Engineer: The target is an excisionase family DNA-binding protein from Bacteroidota. The site mixes valines and leucines, which favor burial, with serines, a histidine and charged side chains, which need water or polar partners. How does a 74-residue minibinder accommodate both kinds?

The target sequence is: MADGRTVQITSFSKEMSTQEAAELLVVSRSHLVKLLEMGKIPYRKVGAHRRVLLEDVRKYEITLRKIRKKTLDKLSREAQEIGLGY

The starting binder is: SIKEIIEKLERVVEISGSPTVKAALEKALAAGGSVDDLMAAIDFMMQYLYRQGKYTPEDRAIFNEADRLLEAEQ

Backbone model:
Amino acid sequence: MADGRTVQITSFSKEMSTQEAAELLVVSRSHLVKLLEMGKIPYRKVGAHRRVLLEDVRKYEITLRKIRKKTLDKLSREAQEIGLGY
Amino acid sequence: SIKEIIEKLERVVEISGSPTVKAALEKALAAGGSVDDLMAAIDFMMQYLYRQGKYTPEDRAIFNEADRLLEAEQ
Repeated sequence: MADGRTVQITSFSKEMSTQEAAELLVVSRSHLVKLLEMGKIPYRKVGAHRRVLLEDVRKYEITLRKIRKKTLDKLSREAQEIGLGY
Repeated sequence: SIKEIIEKLERVVEISGSPTVKAALEKALAAGGSVDDLMAAIDFMMQYLYRQGKYTPEDRAIFNEADRLLEAEQ
């Protein structure tokens, strides 16, 4: 039997589908696919499917959190300005 | 269709009972209701509900279907 210990070191490099990555980032799958096409998150193709690494998704999550803070703050202010805010 | 997407997002508004979620949909429609406008509304609603601790499996299913319909429009 091949040495499974050496192969298992890569288990920390979890791969996931575009749907799984979108769920982790809390974005639509269409938005995630745009991020991949723009080169914002590394991916590889396995047949017709795109695969991303958990570590790369987590890295992008930091950037996305900053972008979202700006967007959510702006939209919340605009909703308050028209009398519909919380 | 665009109409079907709007109907899905109206269900999320109804389920949430949130004026902020409602305002996000109204803003997208006032801007013109384009695919890009609706996609931005979806992204806002998802993140807002998630941060409020109100993002349910039901919401996810509705957003996934709305997103699939948006993909068909592009």

Analyst: All structures and binding outcomes here are computed estimates, and none has been measured. At the start, the binder's third helix lies across the target loop V26 to S28 and reaches target R68, L72 and L75, while its fourth helix meets target S28 to S30. Each design is made from, and compared with, the best so far, which is the baseline.

Engineer: Briefly, what do the binder mutations S18G and P19K do to binding?

Analyst: They have no clear predicted effect, so the baseline stays. Loop position 18 has no lasting target contact as serine or glycine. In helix 2, lysine gives up the proline's contact with target Y86, which suggests that contact contributes little.

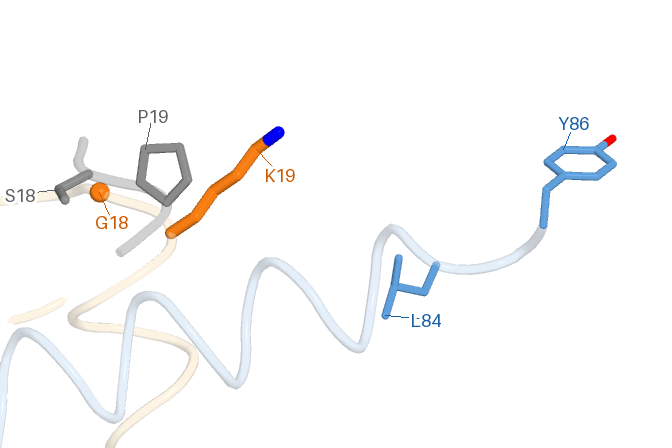
Binder mutations S18G and P19K are shown with old side chains in gray, new ones in orange, and target L84 and Y86 in blue. Only one of the repeated predictions is pictured each time, with dashes for its possible hydrogen bonds; the text goes by what most predictions agree on, which may be fewer bonds.

Engineer: True or false: M46Y with E71V would cost the binder some binding.

Analyst: True, the predicted loss is large. In the baseline, M46 in helix 3 rests against target V26, V27 and S28, and E71 in helix 4 forms a salt bridge with target R29. The variant cannot be placed reliably, so the bulky ring, the missing charge or both could be responsible.

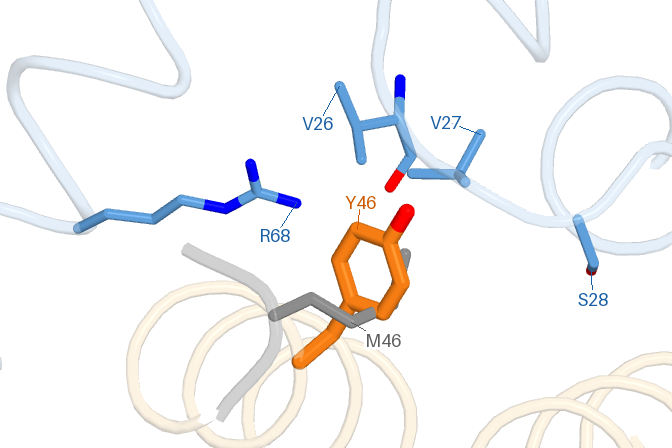
M46Y is shown with target V26, V27, S28 and R68.

Engineer: Do Y55H and E71I undermine what the baseline does well?

Analyst: Yes, predicted binding is weaker. They replace a loop tyrosine that touches target V26 and again remove the acid paired with target R29. The variant's position is uncertain, and neither mutation can be singled out.

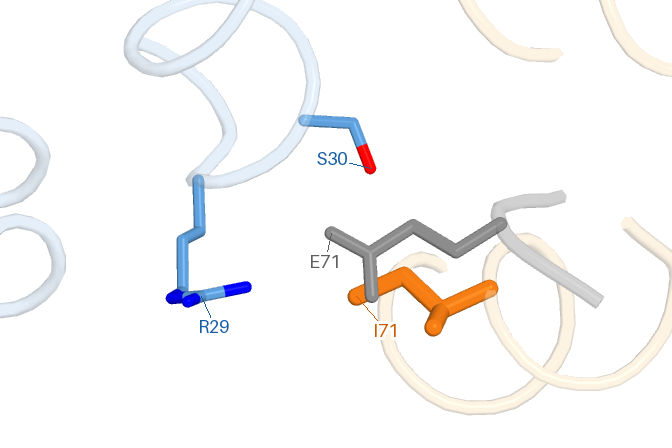
E71I is shown with target R29 and S30.

Engineer: Briefly, Q47M with Y50W, and binding?

Analyst: They improve it in the prediction, and both enter the baseline. In helix 3, M47 loses glutamine's hydrogen bond to target R68 but still lies against R68 and L72. W50 covers target V26 as tyrosine does, and binder F44 gains contact with target T71. More nonpolar surface plausibly suits these neighbors, including the carbon stem of arginine, though the credit belongs to the pair.

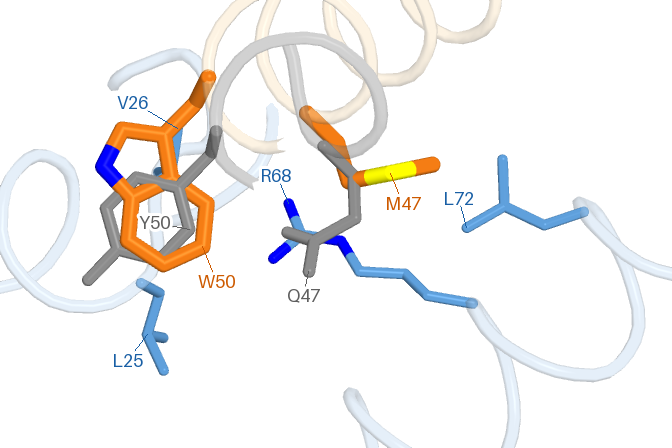
Q47M and Y50W are shown with target L25, V26, R68 and L72.

Engineer: True or false: M39E would cost some binding.

Analyst: True, much of the predicted binding is lost. M39 in helix 3 contacts target S30, H31 and K34. Glutamate makes a salt bridge to K34 and a hydrogen bond to the H31 backbone, but its packing against S30 and H31 is gone, and binder F44 leaves target T71. The new bonds may not repay the cost of taking a charge out of water.

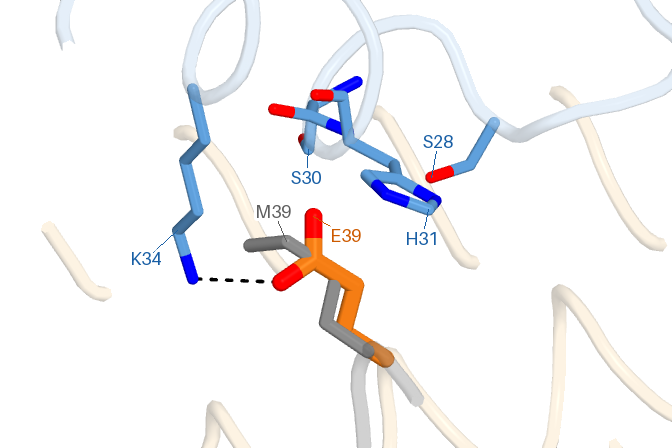
M39E is shown with target S28, S30, H31 and K34.

Engineer: Do M39L and D43L undermine the baseline?

Analyst: Yes, severely, according to the prediction, and no dependable complex emerges. D43 in helix 3 hydrogen-bonds to target H31 and to both the side chain and backbone of target S28. Leucine's side chain cannot do that, a likely cost, although reshaping position 39 may add to it.

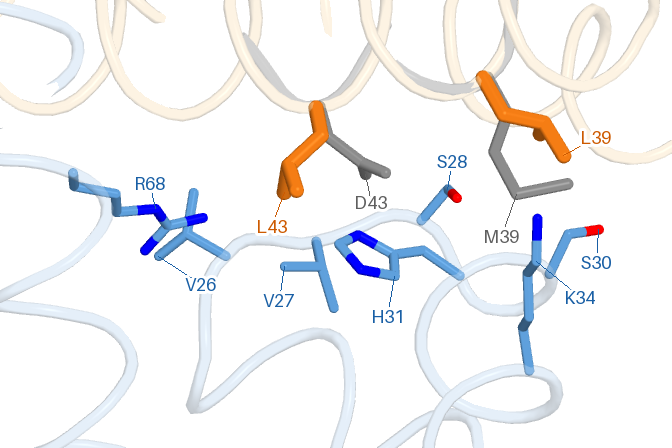
M39L and D43L, overlaid on the earlier design's pose, are shown with target S28, S30, H31 and K34.

Engineer: What do F44M and D67E do to binding?

Analyst: They are predicted to impair it greatly. F44 in helix 3 sits against target T71, L72 and L75, while D67 in helix 4 hydrogen-bonds to target S28 and S30. Glutamate may be too long for those serines, or the aromatic ring may be missed. Without a trustworthy arrangement for the variant, both remain guesses.

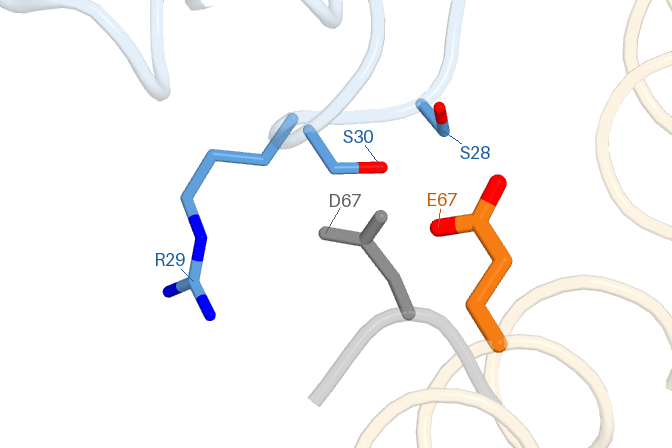
D67E is shown with target S28, R29 and S30.

Engineer: True or false: E71R alone would cost some binding.

Analyst: True, computed binding falls sharply, and the binder finds no convincing placement. The acid paired with target R29 becomes another arginine, probably turning attraction into repulsion. This single mutation shows that position 71 matters in its own right.

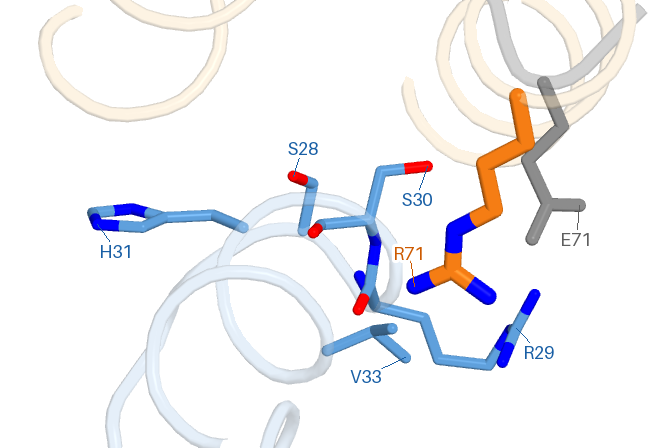
E71R, overlaid on the earlier design's pose, is shown with target S28, R29, S30 and H31.

Engineer: Does M39V undermine the baseline's hold on the target?

Analyst: Yes, it weakens the modelled binding. Where methionine reaches target S30, H31 and K34, valine only grazes target S28. Taken with the glutamate result, this suggests position 39 needs both length and nonpolar character.

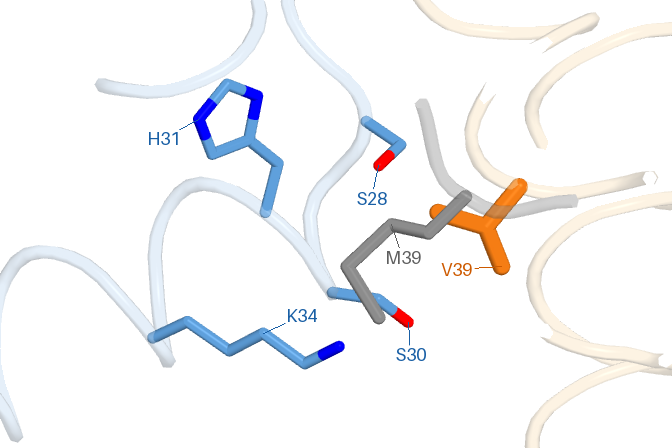
M39V is shown with target S28, S30, H31 and K34.

Engineer: Briefly, I42Y with Y48W, and binding?

Analyst: They impair it heavily in the prediction. Both helix 3 positions are marginal in the baseline, with I42 brushing target S28 and Y48 brushing target L72. Larger rings might crowd the interface or disturb the binder's fold, but the variant's placement is unresolved and these light contacts do not explain the loss.

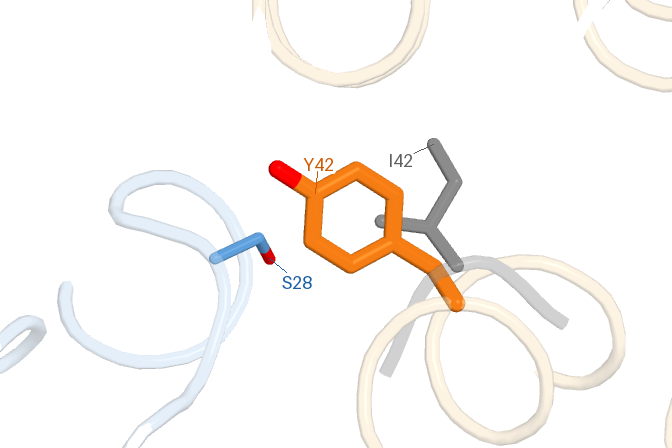
I42Y is shown with target S28.

Engineer: True or false: N64S with D67K would cost some binding.

Analyst: True, a large loss is expected, with no reliable bound structure. N64 in helix 4 only skims target Q19, so suspicion falls on D67K, though it is not isolated. Aspartate accepts hydrogen bonds from target S28 and S30, including the backbone where a target helix begins. Lysine cannot, and it would bring positive charge near target R29.

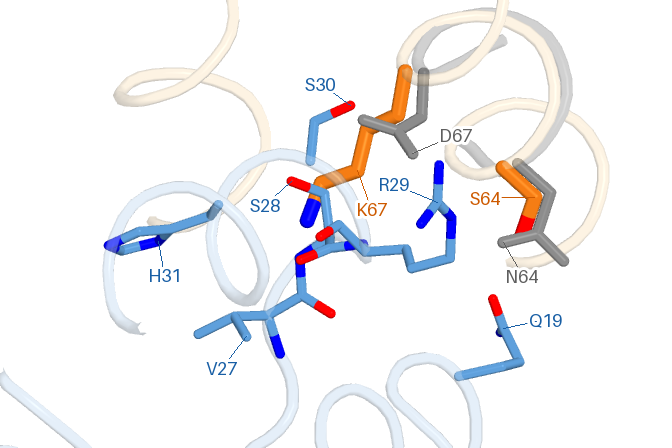
N64S and D67K, overlaid on the earlier design's pose, are shown with target Q19, S28, R29 and S30.

Engineer: Do D43L and E71D undermine what the baseline does well?

Analyst: Yes, predicted binding is far weaker, and the docking is uncertain. Leucine again removes the group that hydrogen-bonds to target S28 and H31, while the shorter acid may reach target R29 less easily. Both designs containing D43L fare badly, but each carries a second mutation.

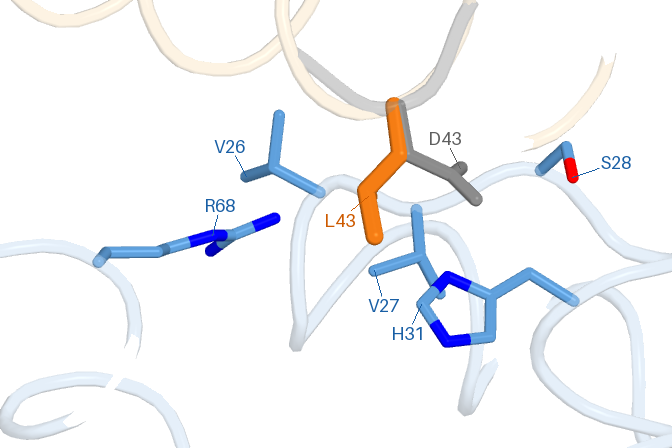
D43L, overlaid on the earlier design's pose, is shown with target V27, S28 and H31.

Engineer: How do M47D and R51K affect binding?

Analyst: They impair it, as computed. D47 forms a salt bridge with target R68, but both helix 3 positions lose their contact with target L72, and binder D43 loses a hydrogen bond to target S28. New contacts from binder K27 to target L75 and binder Y48 to L72 apparently do not compensate. As with M39E, adding a salt bridge does not ensure a better design.

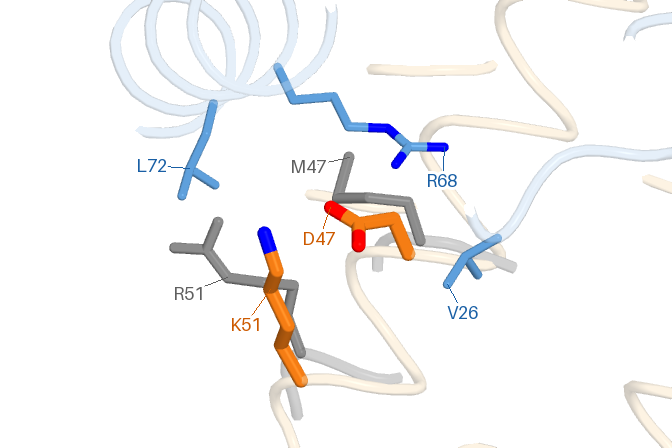
M47D and R51K are shown with target V26, R68 and L72.

Engineer: True or false: D43N would cost some binding.

Analyst: False, it gains predicted binding and joins the baseline. Asparagine keeps the hydrogen bonds to the side chain and backbone of target S28, still touches target H31 without hydrogen-bonding to it, and adds contact with target V27. A salt bridge from binder D36 to target K34 disappears. A neutral amide may be cheaper to bury here than a carboxylate while still satisfying the serine.

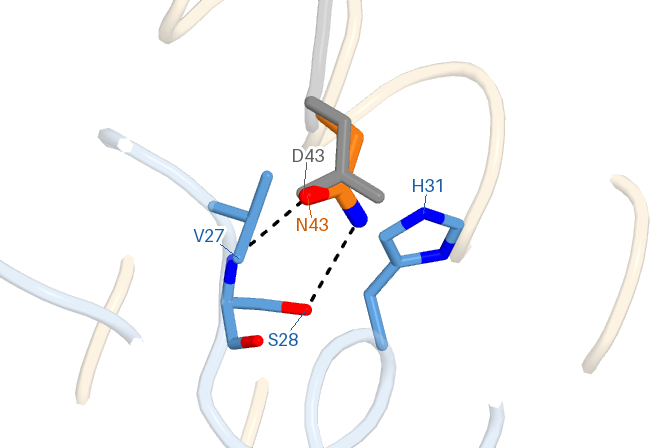
D43N is shown with target V27, S28 and H31.

Engineer: Does M46L undermine this new baseline?

Analyst: Yes, the predicted drop is steep, and the binder has no well-defined position on the target. Leucine is hydrophobic and similar in size, so shape is the likely issue. Methionine's flexible, unbranched chain may fit along target V26, V27 and S28 where a branched one cannot.

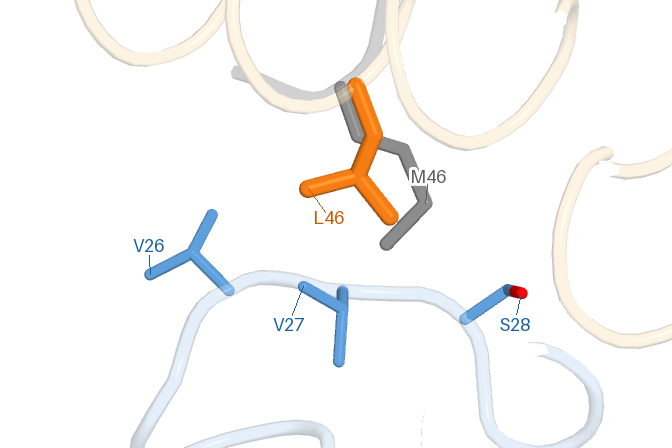
M46L is shown with target V26, V27 and S28.

Engineer: Briefly, F44R with M46A, and binding?

Analyst: They greatly impair modelled binding, leaving no credible complex. Alanine removes most of the side chain lying on the target's V26 to S28 loop, and arginine puts a charge where phenylalanine meets target T71 and L75. Either could account for the loss.

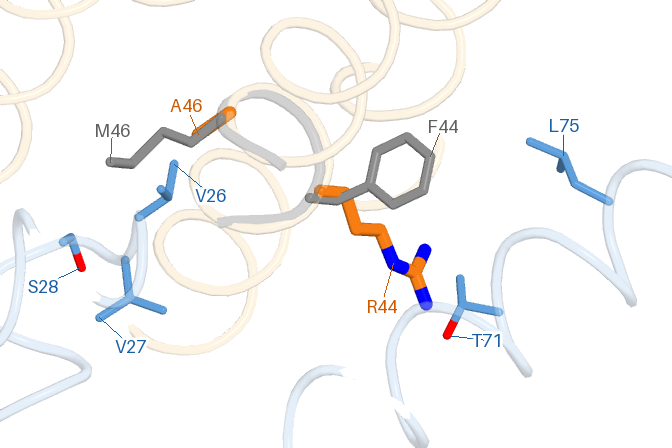
F44R and M46A, overlaid on the earlier design's pose, are shown with target V26, V27, S28, T71 and L75.

Engineer: True or false: M47L with N64I would cost some binding.

Analyst: True, some predicted binding is lost. L47 retains methionine's contacts with target R68 and L72, I64 lightly meets target E23 as well as Q19, and binder D36 regains its salt bridge with target K34. The contacts do not explain the decline.

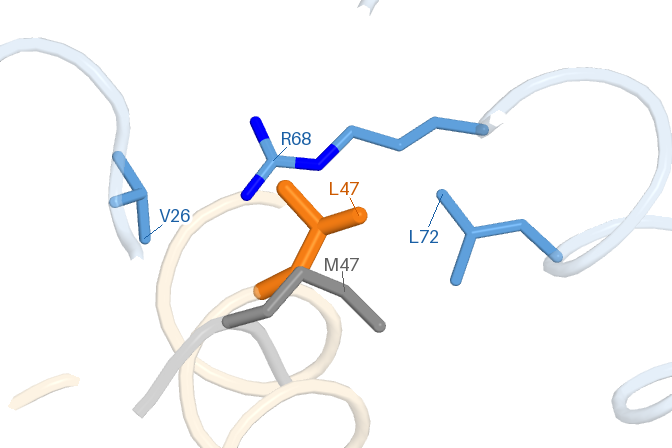
M47L is shown with target V26, R68 and L72.

Engineer: Do M47F and E71D undermine the baseline?

Analyst: Yes, weaker binding is expected. F47 keeps target R68 but loses L72, while D71 still pairs with target R29. Binder R51 also leaves L72, and hydrogen bonds vanish from binder N43 to target S28 and from binder D67 to the R29 backbone. Binder K27, D36 and Y48 gain contacts, so the interface may shift into a less favorable fit.

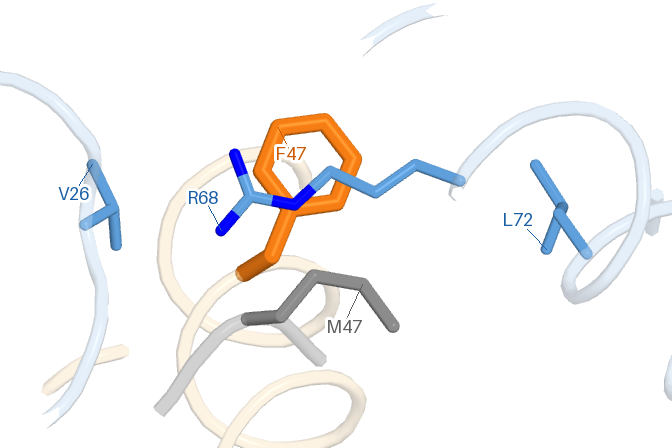
M47F is shown with target V26, R68 and L72.

Engineer: What do D36E and R51N do to binding?

Analyst: They improve it in the prediction, and both are kept. In helix 3, D36 makes glancing contact with target K34, whereas E36 has no persistent target partner. N51 touches target L72 just as arginine does. Removing a positive charge near a basic target helix may help, but the contacts offer no clear reason, and neither mutation is tested alone.

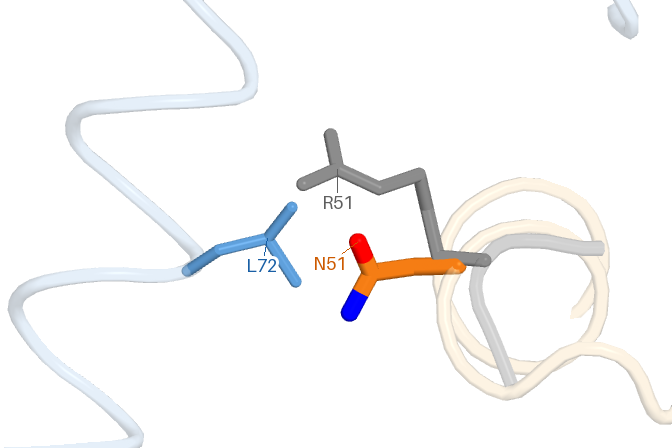
R51N is shown with target L72.

Engineer: Which design is best overall?

Analyst: The one carrying D36E, D43N, Q47M, Y50W and R51N. It is predicted to bind far better than the start, and its interface is modelled with confidence.

Its sequence is: SIKEIIEKLERVVEISGSPTVKAALEKALAAGGSVEDLMAAINFMMMYLWNQGKYTPEDRAIFNEADRLLEAEQ

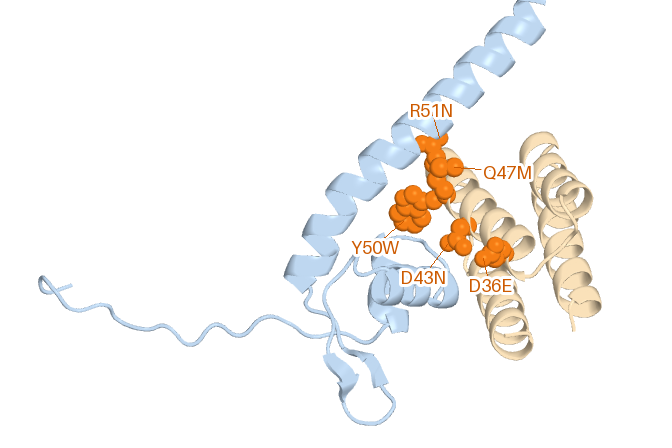
The whole final complex is shown with the target in pale blue, the binder in pale orange, and side chains that differ from the start as orange spheres.

Engineer: So what does this target want from a binder?

Analyst: The predictions favor closely fitted nonpolar side chains along helix 3. That means methionine at 46 against the target's V26 to S28 loop and methionine at 39 reaching target S30, both supported by single mutations. Paired mutations also point to M47 against target R68 and L72, W50 over target V26, and F44 beside target T71.

Among the polar positions, they favor a neutral asparagine at 43 that hydrogen-bonds to target S28, aspartate at 67 for target S30 and the neighboring backbone, and glutamate at 71 facing target R29. The evidence for D67 comes only from pairs, as does that for binder E36 and N51.

They disfavor replacing M46, even with leucine, putting a short or acidic residue at 39, and reversing the charge at 71. Leucine at 43 and lysine at 67 look unfavorable too, with less certainty. They also argue against trading nonpolar packing for a salt bridge to target K34 or R68.